Designing a minibinder against a bacterial HMA domain-containing protein

The target was a bacterial HMA domain-containing protein, and the sequence used may represent just one domain of it. The binding site lay across a helix, neighbouring strands and their connecting loops.

The target sequence: MFKRIFILQTIMFTSFISACKQNQNECVYEGLKYECGVLVLSVAKEYVESAELADFSKVNSGYLRLVDPELGRVIIEFDKNIESNLLKSHIQALSSIKGVKRVHYLPASQVD

The starting design, a minibinder of 74 residues: QRYSTEVMTRAELERFLSENFVRVEQVPNRYAEEFLAEDASGEHFLINAAPMKDGTYIVSRRPNPEGFRYPPQQ

In silico complex, binder last:
């Protein structure tokens, strides 16, 4: 009886150690783990520097973490506590901007 | 107020930094000029100034709760 209890506590302690080493801004959107409040855009290269993307960030309190015209990639960061429905509506709105090919969540990083 | 995004000329960017912050330190960034900043009230920010083909910048500001430190990167 006592040996099984010690094994269980060892397993739980190991799991907590692994979880405590992760960088923390993990959120669940649509059942998967992502960076909280972060969207990644694939954009046609001639549209990466568009005023429409800058205006969206201005109106919606975004932070343009990355604007990469060579890859056609933009990363927009919002408040990490943004409601998931609002973030999803941002995906829909950003996807309607000319030259924007795809908008998706940023997968959560793993600490190891 | 805490977040902002504006398109700026180089002169406007330099004026924005000097007028709004008492301390600014540039950090390495491959794609942009990026700064740690502290305003007169002691609040901390991260600022990204992405260069455009026409010589202007898209300048974004966010709060930086890490203080005068670069936040953990993804």
């Amino acid at each position: 009886m006592f040996k099984r209890i010690f094994i269980l506590q060892t397993i739980m302690f190991t799991s907590f150690i692994s979880a405590c080493k992760q960088n923390q801004n993990e959120c669940v959107y649509e059942g998967l783990k992502y960076e909280c409040g972060v969207l990644v855009l694939s954009v046609a290269k001639e549209y990466v520097e568009s005023a429409e993307l800058a205006d969206f960030s201005k109106v919606n309190s975004g932070y343009l973490r990355l604007v990469d015209p060579e890859l056609g990639r933009v990363i927009i960061e919002f408040d990490k506590n943004i409601e998931s429905n609002l973030l999803k509506s941002h995906i829909q709105a950003l996807s309607s901007i000319k030259g924007v090919k795809r908008v998706h969540y940023l997968p959560a990083s793993q600490v190891d | 107020q805490r977040y902002s995004t504006e398109v700026m000329t180089r002169a406007e960017l330099e004026r924005f930094l000097s007028e709004n912050f008492v301390r600014v330190e540039q950090v390495p960034n491959r794609y942009a000029e990026e700064f740690l900043a502290e305003d007169a009230s002691g609040e901390h920010f991260l600022i990204n100034a992405a260069p455009m083909k026409d010589g202007t910048y898209i300048v974004s500001r966010r709060p930086n709760p890490e203080g005068f430190r670069y936040p953990p990167q993804q």

Through the middle of the site ran the target strand from Y63 to D68, offering an aromatic ring, aliphatic side chains and backbone groups available for hydrogen bonding. The target helix contributed A54, S57 and K58, and the target's E49, E77 and D79 added negative charge.

Every structure and outcome here came from a model's prediction, not from an experiment. Each candidate was made from, and compared with, the best design so far, called the parent sequence. Mutations were always in the binder, and residues belong to the binder unless identified as the target's.

Candidate 1. K53R/R62L changed two basic residues. The backbone of loop residue K53 had hydrogen-bonded to target E49, while R62, on strand 5, had lain against target Y63 and E77 and formed a salt bridge with the latter. Predicted binding was greatly reduced, and the binder could not be placed reliably on the target. Leucine cannot form a salt bridge, which was a plausible cause, although K53R may have contributed.

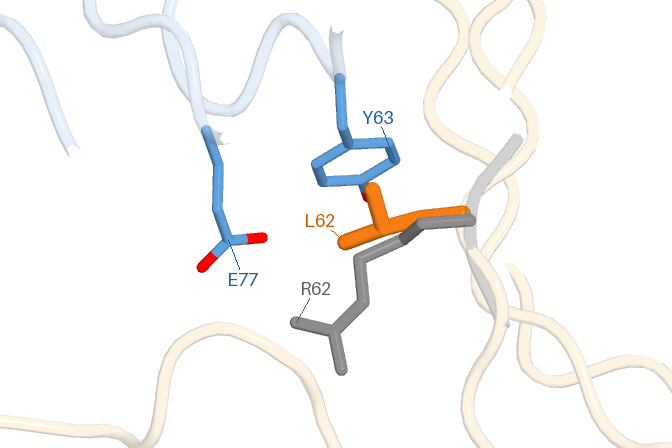
R62L overlaid on the parent pose, with the old side chain in gray, the new one in orange, and target Y63 and E77 in blue. Only one of the repeated predictions is pictured each time, with dashes for its possible hydrogen bonds; a bond that most other predictions lack is treated as absent in the text.

Candidate 2. N48H replaced a strand 4 asparagine that had rested on target Y63 and hydrogen-bonded to the backbone of target R65. The result was a large predicted loss. No dependable arrangement of the complex emerged. Histidine can also form hydrogen bonds, but its bulkier ring probably could not reproduce the geometry of the small amide.

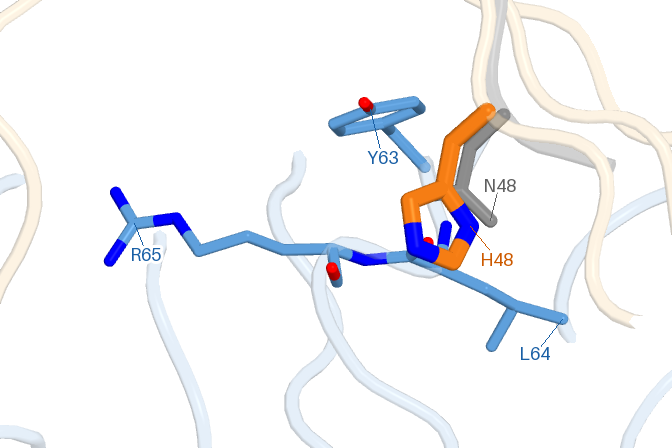
N48H beside target Y63, L64 and R65.

Candidate 3. S4N/E6D altered strand 1, where S4 had only grazed target G62 and E6 had lain along target K58 in a salt bridge. Predicted binding was improved, and this became the parent sequence. N4 now hydrogen-bonded to target K58, while D6 kept the salt bridge without the packing. Elsewhere, I58 lost contact with target L64, and Q74 with target L106. Short polar side chains seemed to suit the lysine, but neither mutation could be credited alone.

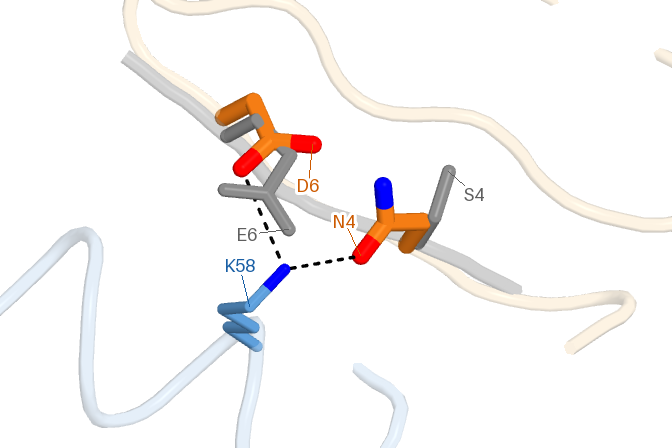
S4N and E6D with target K58.

Candidate 4. Y3M/S60V changed a loop tyrosine that had touched target S61 and D79, and a strand 5 serine that had nestled against target Y63 and L64, hydrogen-bonding to the latter's backbone. This candidate was expected to be a much weaker binder. Its position on the target was uncertain. Losing either the aromatic ring or the serine hydroxyl could have been responsible.

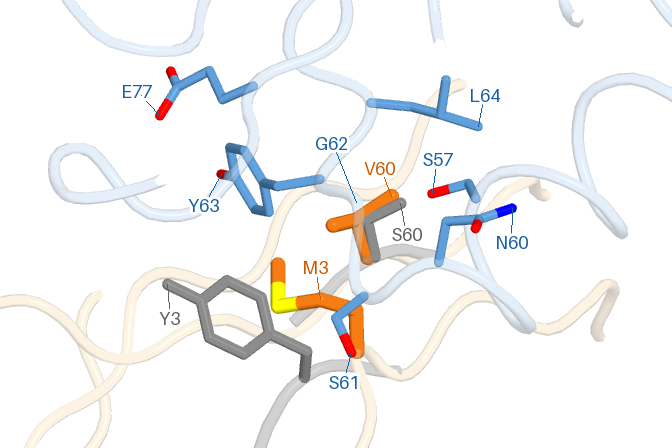
Y3M/S60V overlaid on the parent pose, near target S61, G62, Y63 and L64.

Candidate 5. R62Y put an aromatic ring in place of the arginine that had leaned on target Y63 and paired with target E77. The predicted effect was strongly negative, with no trustworthy complex to inspect. Tyrosine, like the leucine in candidate 1, offered a packing surface but no positive charge, which suggested that the salt bridge mattered here.

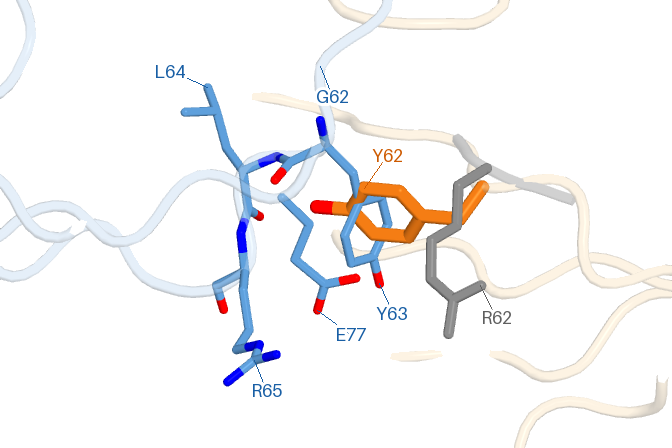
R62Y superimposed on the parent pose, with target Y63, R65 and E77.

Candidate 6. Y31W/E34V enlarged a loop residue that had contacted target L66 and replaced a strand 3 glutamate that had hydrogen-bonded to target Y63. A large predicted loss followed, and the model found no convincing placement. Tryptophan may have been too bulky, or valine may have been a poor substitute for a polar side chain; the two effects could not be separated.

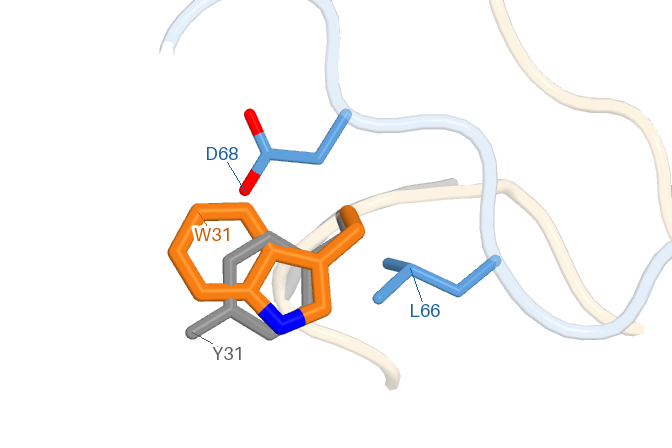
Y31W overlaid on the parent pose, beside target L66 and D68.

Candidate 7. N4Q added one methylene group to the side chain that had hydrogen-bonded to target K58. Predicted binding was sharply reduced, and the binding geometry became uncertain. Because both residues end in an amide, the likely difficulty was reach or flexibility. A chemically conservative mutation can still put a polar group out of position.

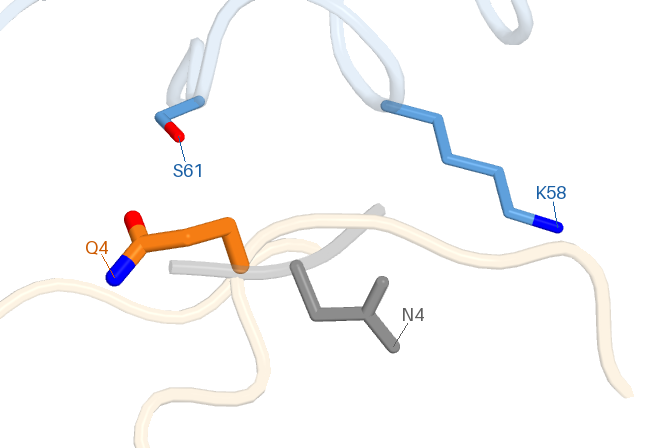
N4Q near target K58 and S61.

Candidate 8. T5N/S60I changed strands 1 and 5. T5 had sat against target A54, S57 and K58, hydrogen-bonding to target S57 and the backbone of target G62, while S60 had bonded to the backbone of target L64. The predicted loss was large, and no reliable pose remained. Asparagine lacks threonine's methyl group and isoleucine lacks serine's hydroxyl, so either mutation might have disturbed a close fit.

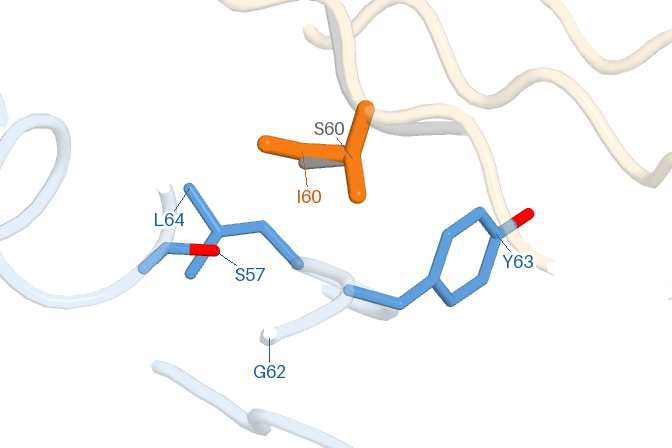
S60I superimposed on the parent pose, among target S57, G62, Y63 and L64.

Candidate 9. S60T added a methyl group to the serine that had fitted against target Y63 and L64 and bonded to the target backbone. The model pointed to a much weaker binder and could not settle its position. Since threonine retains a hydroxyl, that group alone was apparently insufficient. The branch probably crowded the target strand or turned the hydroxyl away.

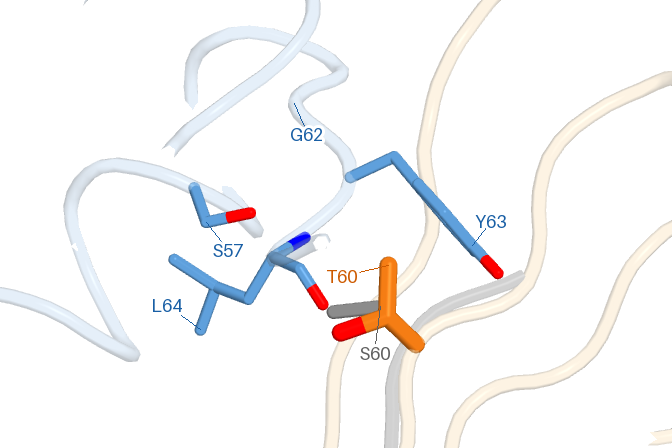
S60T overlaid on the parent pose, with target S57, G62, Y63 and L64.

Candidate 10. L46I/Q74D altered a strand 4 leucine that had touched target Y63 and the terminal glutamine, which in this parent sequence had touched target S109. Predicted binding was greatly reduced. The complex was too uncertain for new contacts to be read. Branching nearer the backbone might have spoiled the fit against the tyrosine, but the added charge at the tail could not be excluded.

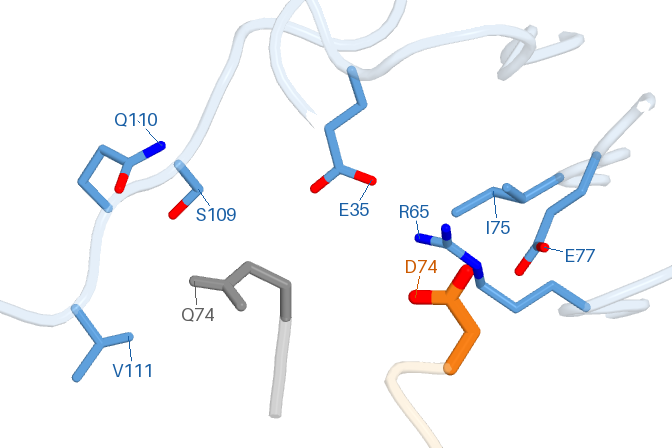
Q74D superimposed on the parent pose, with target residues including E35, R65 and S109.

Candidate 11. S60N placed an amide where the serine had met target Y63 and hydrogen-bonded to the backbone of target L64. The predicted effect was strongly negative, leaving no well-defined pose. Valine, isoleucine, threonine and asparagine are all larger than serine, so limited space was the simplest explanation covering both the polar and the nonpolar replacements.

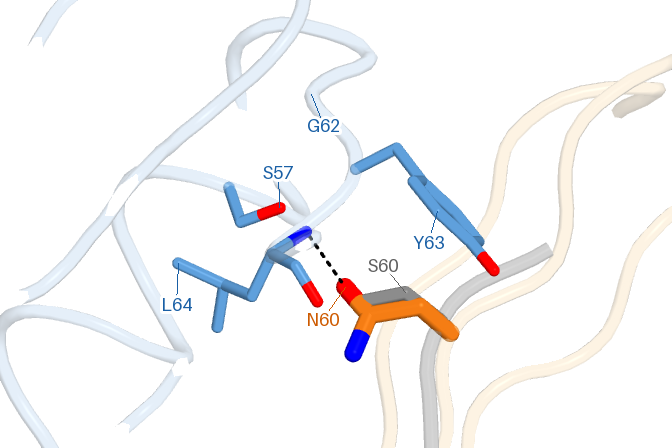
S60N among target S57, G62, Y63 and L64.

Candidate 12. A50N placed an amide on strand 4, where alanine had rested against target V67. It brought a predicted gain and joined S4N/E6D in the parent sequence. N50 kept that packing and hydrogen-bonded to the backbone of target L64 and V67. N48 also gained a bond to the backbone of target L64, while E34 lost its bond to target Y63. An amide can both donate and accept hydrogen bonds, which probably made it a good partner for the exposed target strand.

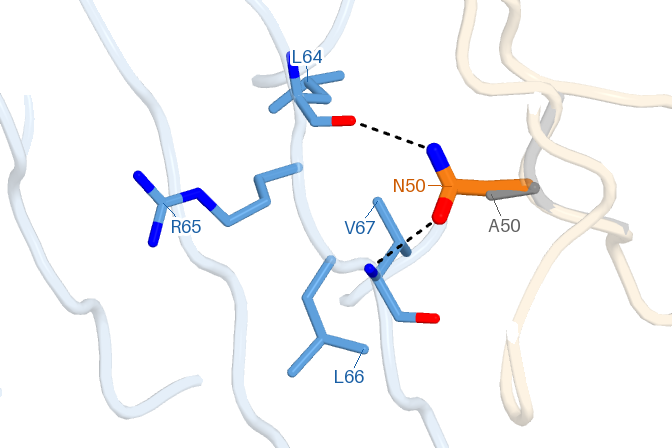
A50N alongside target L64, R65, L66 and V67.

Candidate 13. Q1E/R61E introduced two acidic residues. Q1 had made no lasting contact with the target, and R61, on strand 5, had only brushed target Y63. This candidate was expected to bind much more weakly. The new residues were just as peripheral, although N4 lost its hydrogen bond to target K58. Contacts at the mutated positions did not explain the result; a more negative binder may have been less suited to a site with several acidic residues.

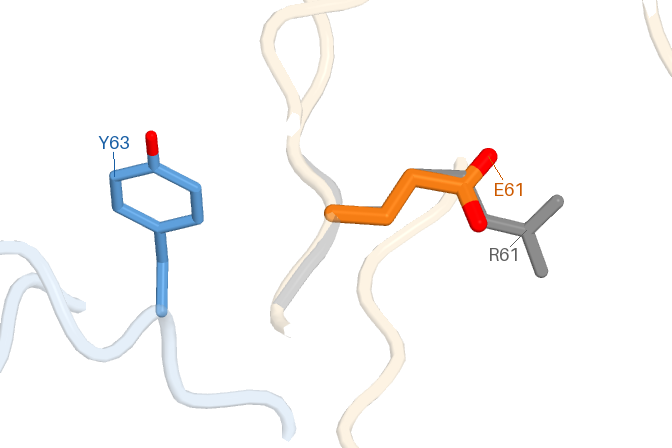
R61E near target Y63.

Candidate 14. N50Q lengthened the side chain that had touched target V67 and hydrogen-bonded to the backbone of target L64 and V67. The outcome was a large predicted loss. Q50 kept the packing but not the backbone bonds, and N4 let go of target K58. Renewed contacts of E34 with target Y63 and I58 with target L64 did not compensate. Glutamine was apparently too long to align its amide with the strand.

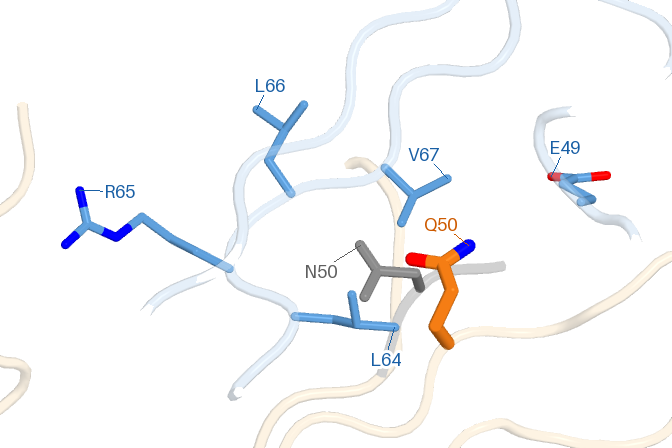
N50Q with target E49 and L64 through V67.

Candidate 15. Y3S substituted a small side chain for the tyrosine that had spanned target S61 and D79. Predicted binding was greatly reduced. S3 reached only target S61, and the hydrogen bonds from N4 to target K58 and from N48 to target L64 disappeared, although E34 bonded to target Y63 and Q74 touched target S109. The tyrosine may have helped hold the wider interface in register.

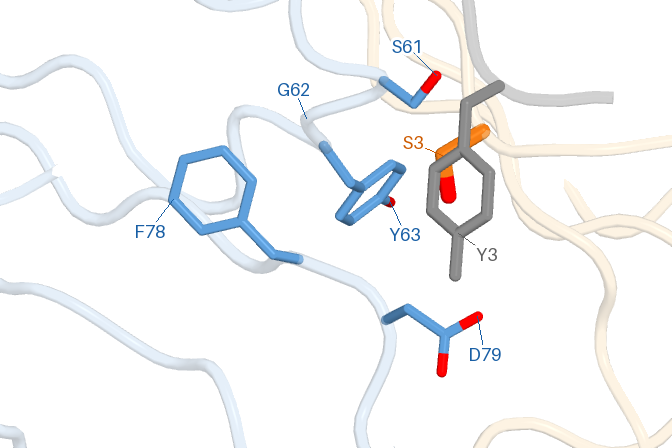
Y3S near target S61, F78 and D79.

Candidate 16. R61K/P71R exchanged an arginine that had scarcely met target Y63 and a loop proline with no persistent target contact. The predicted effect was positive, and both mutations entered the parent sequence. K61 still only skimmed target Y63, and R71 found no stable partner, so direct contacts offered no explanation. Added positive charge would be consistent with candidate 13, but altered loop flexibility was also possible, and neither mutation was tested alone.

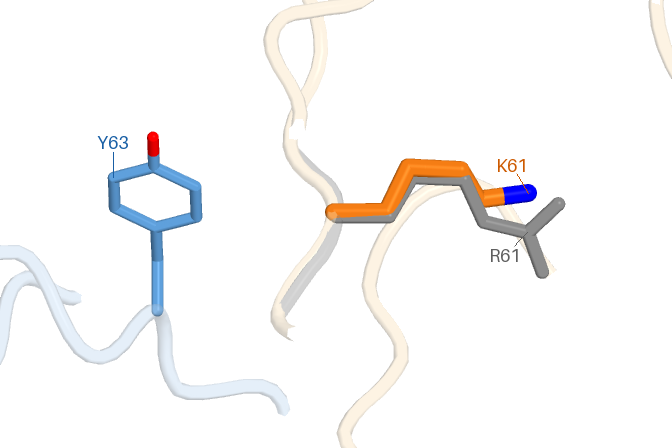
R61K near target Y63.

Candidate 17. Y3W enlarged the aromatic side chain that had lain against target S61 and D79. Predicted binding was reduced. W3 kept those contacts and also reached target Y63 and F78, but N4 lost its hydrogen bond to target K58. The larger ring may have gained its extra surface by displacing its neighbour.

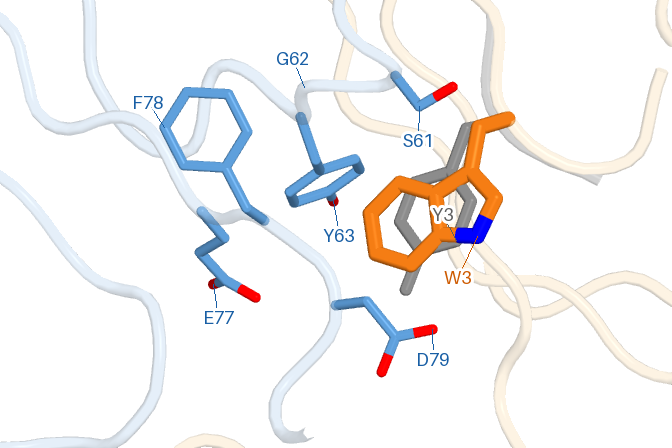
W3 from Y3W among target S61, Y63, F78 and D79.

Candidate 18. Y3H/K53N changed two loop residues: Y3 had contacted target S61 and D79, and K53 had met target E49 through packing and its own backbone hydrogen bond. The predicted loss was large. H3 touched only target S61, while N53 kept the backbone bond and traded packing for a side-chain bond to target E49. I58 gained contact with target A54 and L64, but N4 lost its bond to target K58, and N48 its bond to target L64. The resemblance to Y3S suggested the smaller ring was involved, without ruling out K53N.

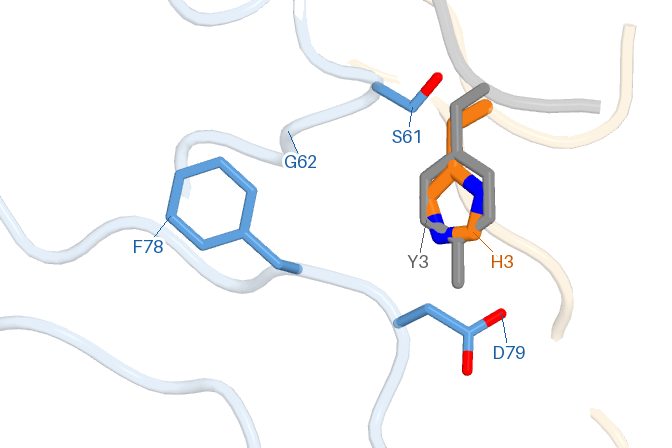
Y3H beside target S61, G62, F78 and D79.

The best design overall was candidate 16, which carried S4N/E6D/A50N/R61K/P71R and was expected to be a much stronger binder than the starting design.

Its sequence: QRYNTDVMTRAELERFLSENFVRVEQVPNRYAEEFLAEDASGEHFLINANPMKDGTYIVSKRPNPEGFRYRPQQ

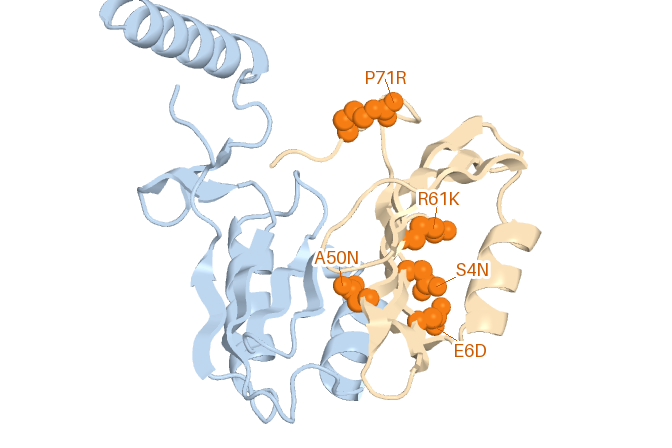
The whole final complex, with the target in pale blue, the binder in pale orange and the side chains that differ from the start as orange spheres.

Against this target, the predictions favored short polar side chains matched to the backbone of the central strand: serine at binder position 60, facing target L64, and asparagines at 48 and 50, which between them engaged target L64, R65 and V67. At the target helix, they favored N4 and D6 around target K58, with T5 retained between them. Tyrosine was the preferred residue at position 3, reaching target S61 and D79, and arginine at 62 supplied the charge opposite target E77. L46 and Y31 provided packing against target Y63 and L66 respectively, although neither was mutated alone.

The predictions disfavored larger side chains at position 60, histidine at 48, glutamine at 4 or 50, smaller or larger substitutes for Y3, and a neutral residue at 62. More tentatively, they favored positive over negative charge at the binder's periphery. Along the target strand, the length of a side chain appeared to matter as much as the chemical group it carried.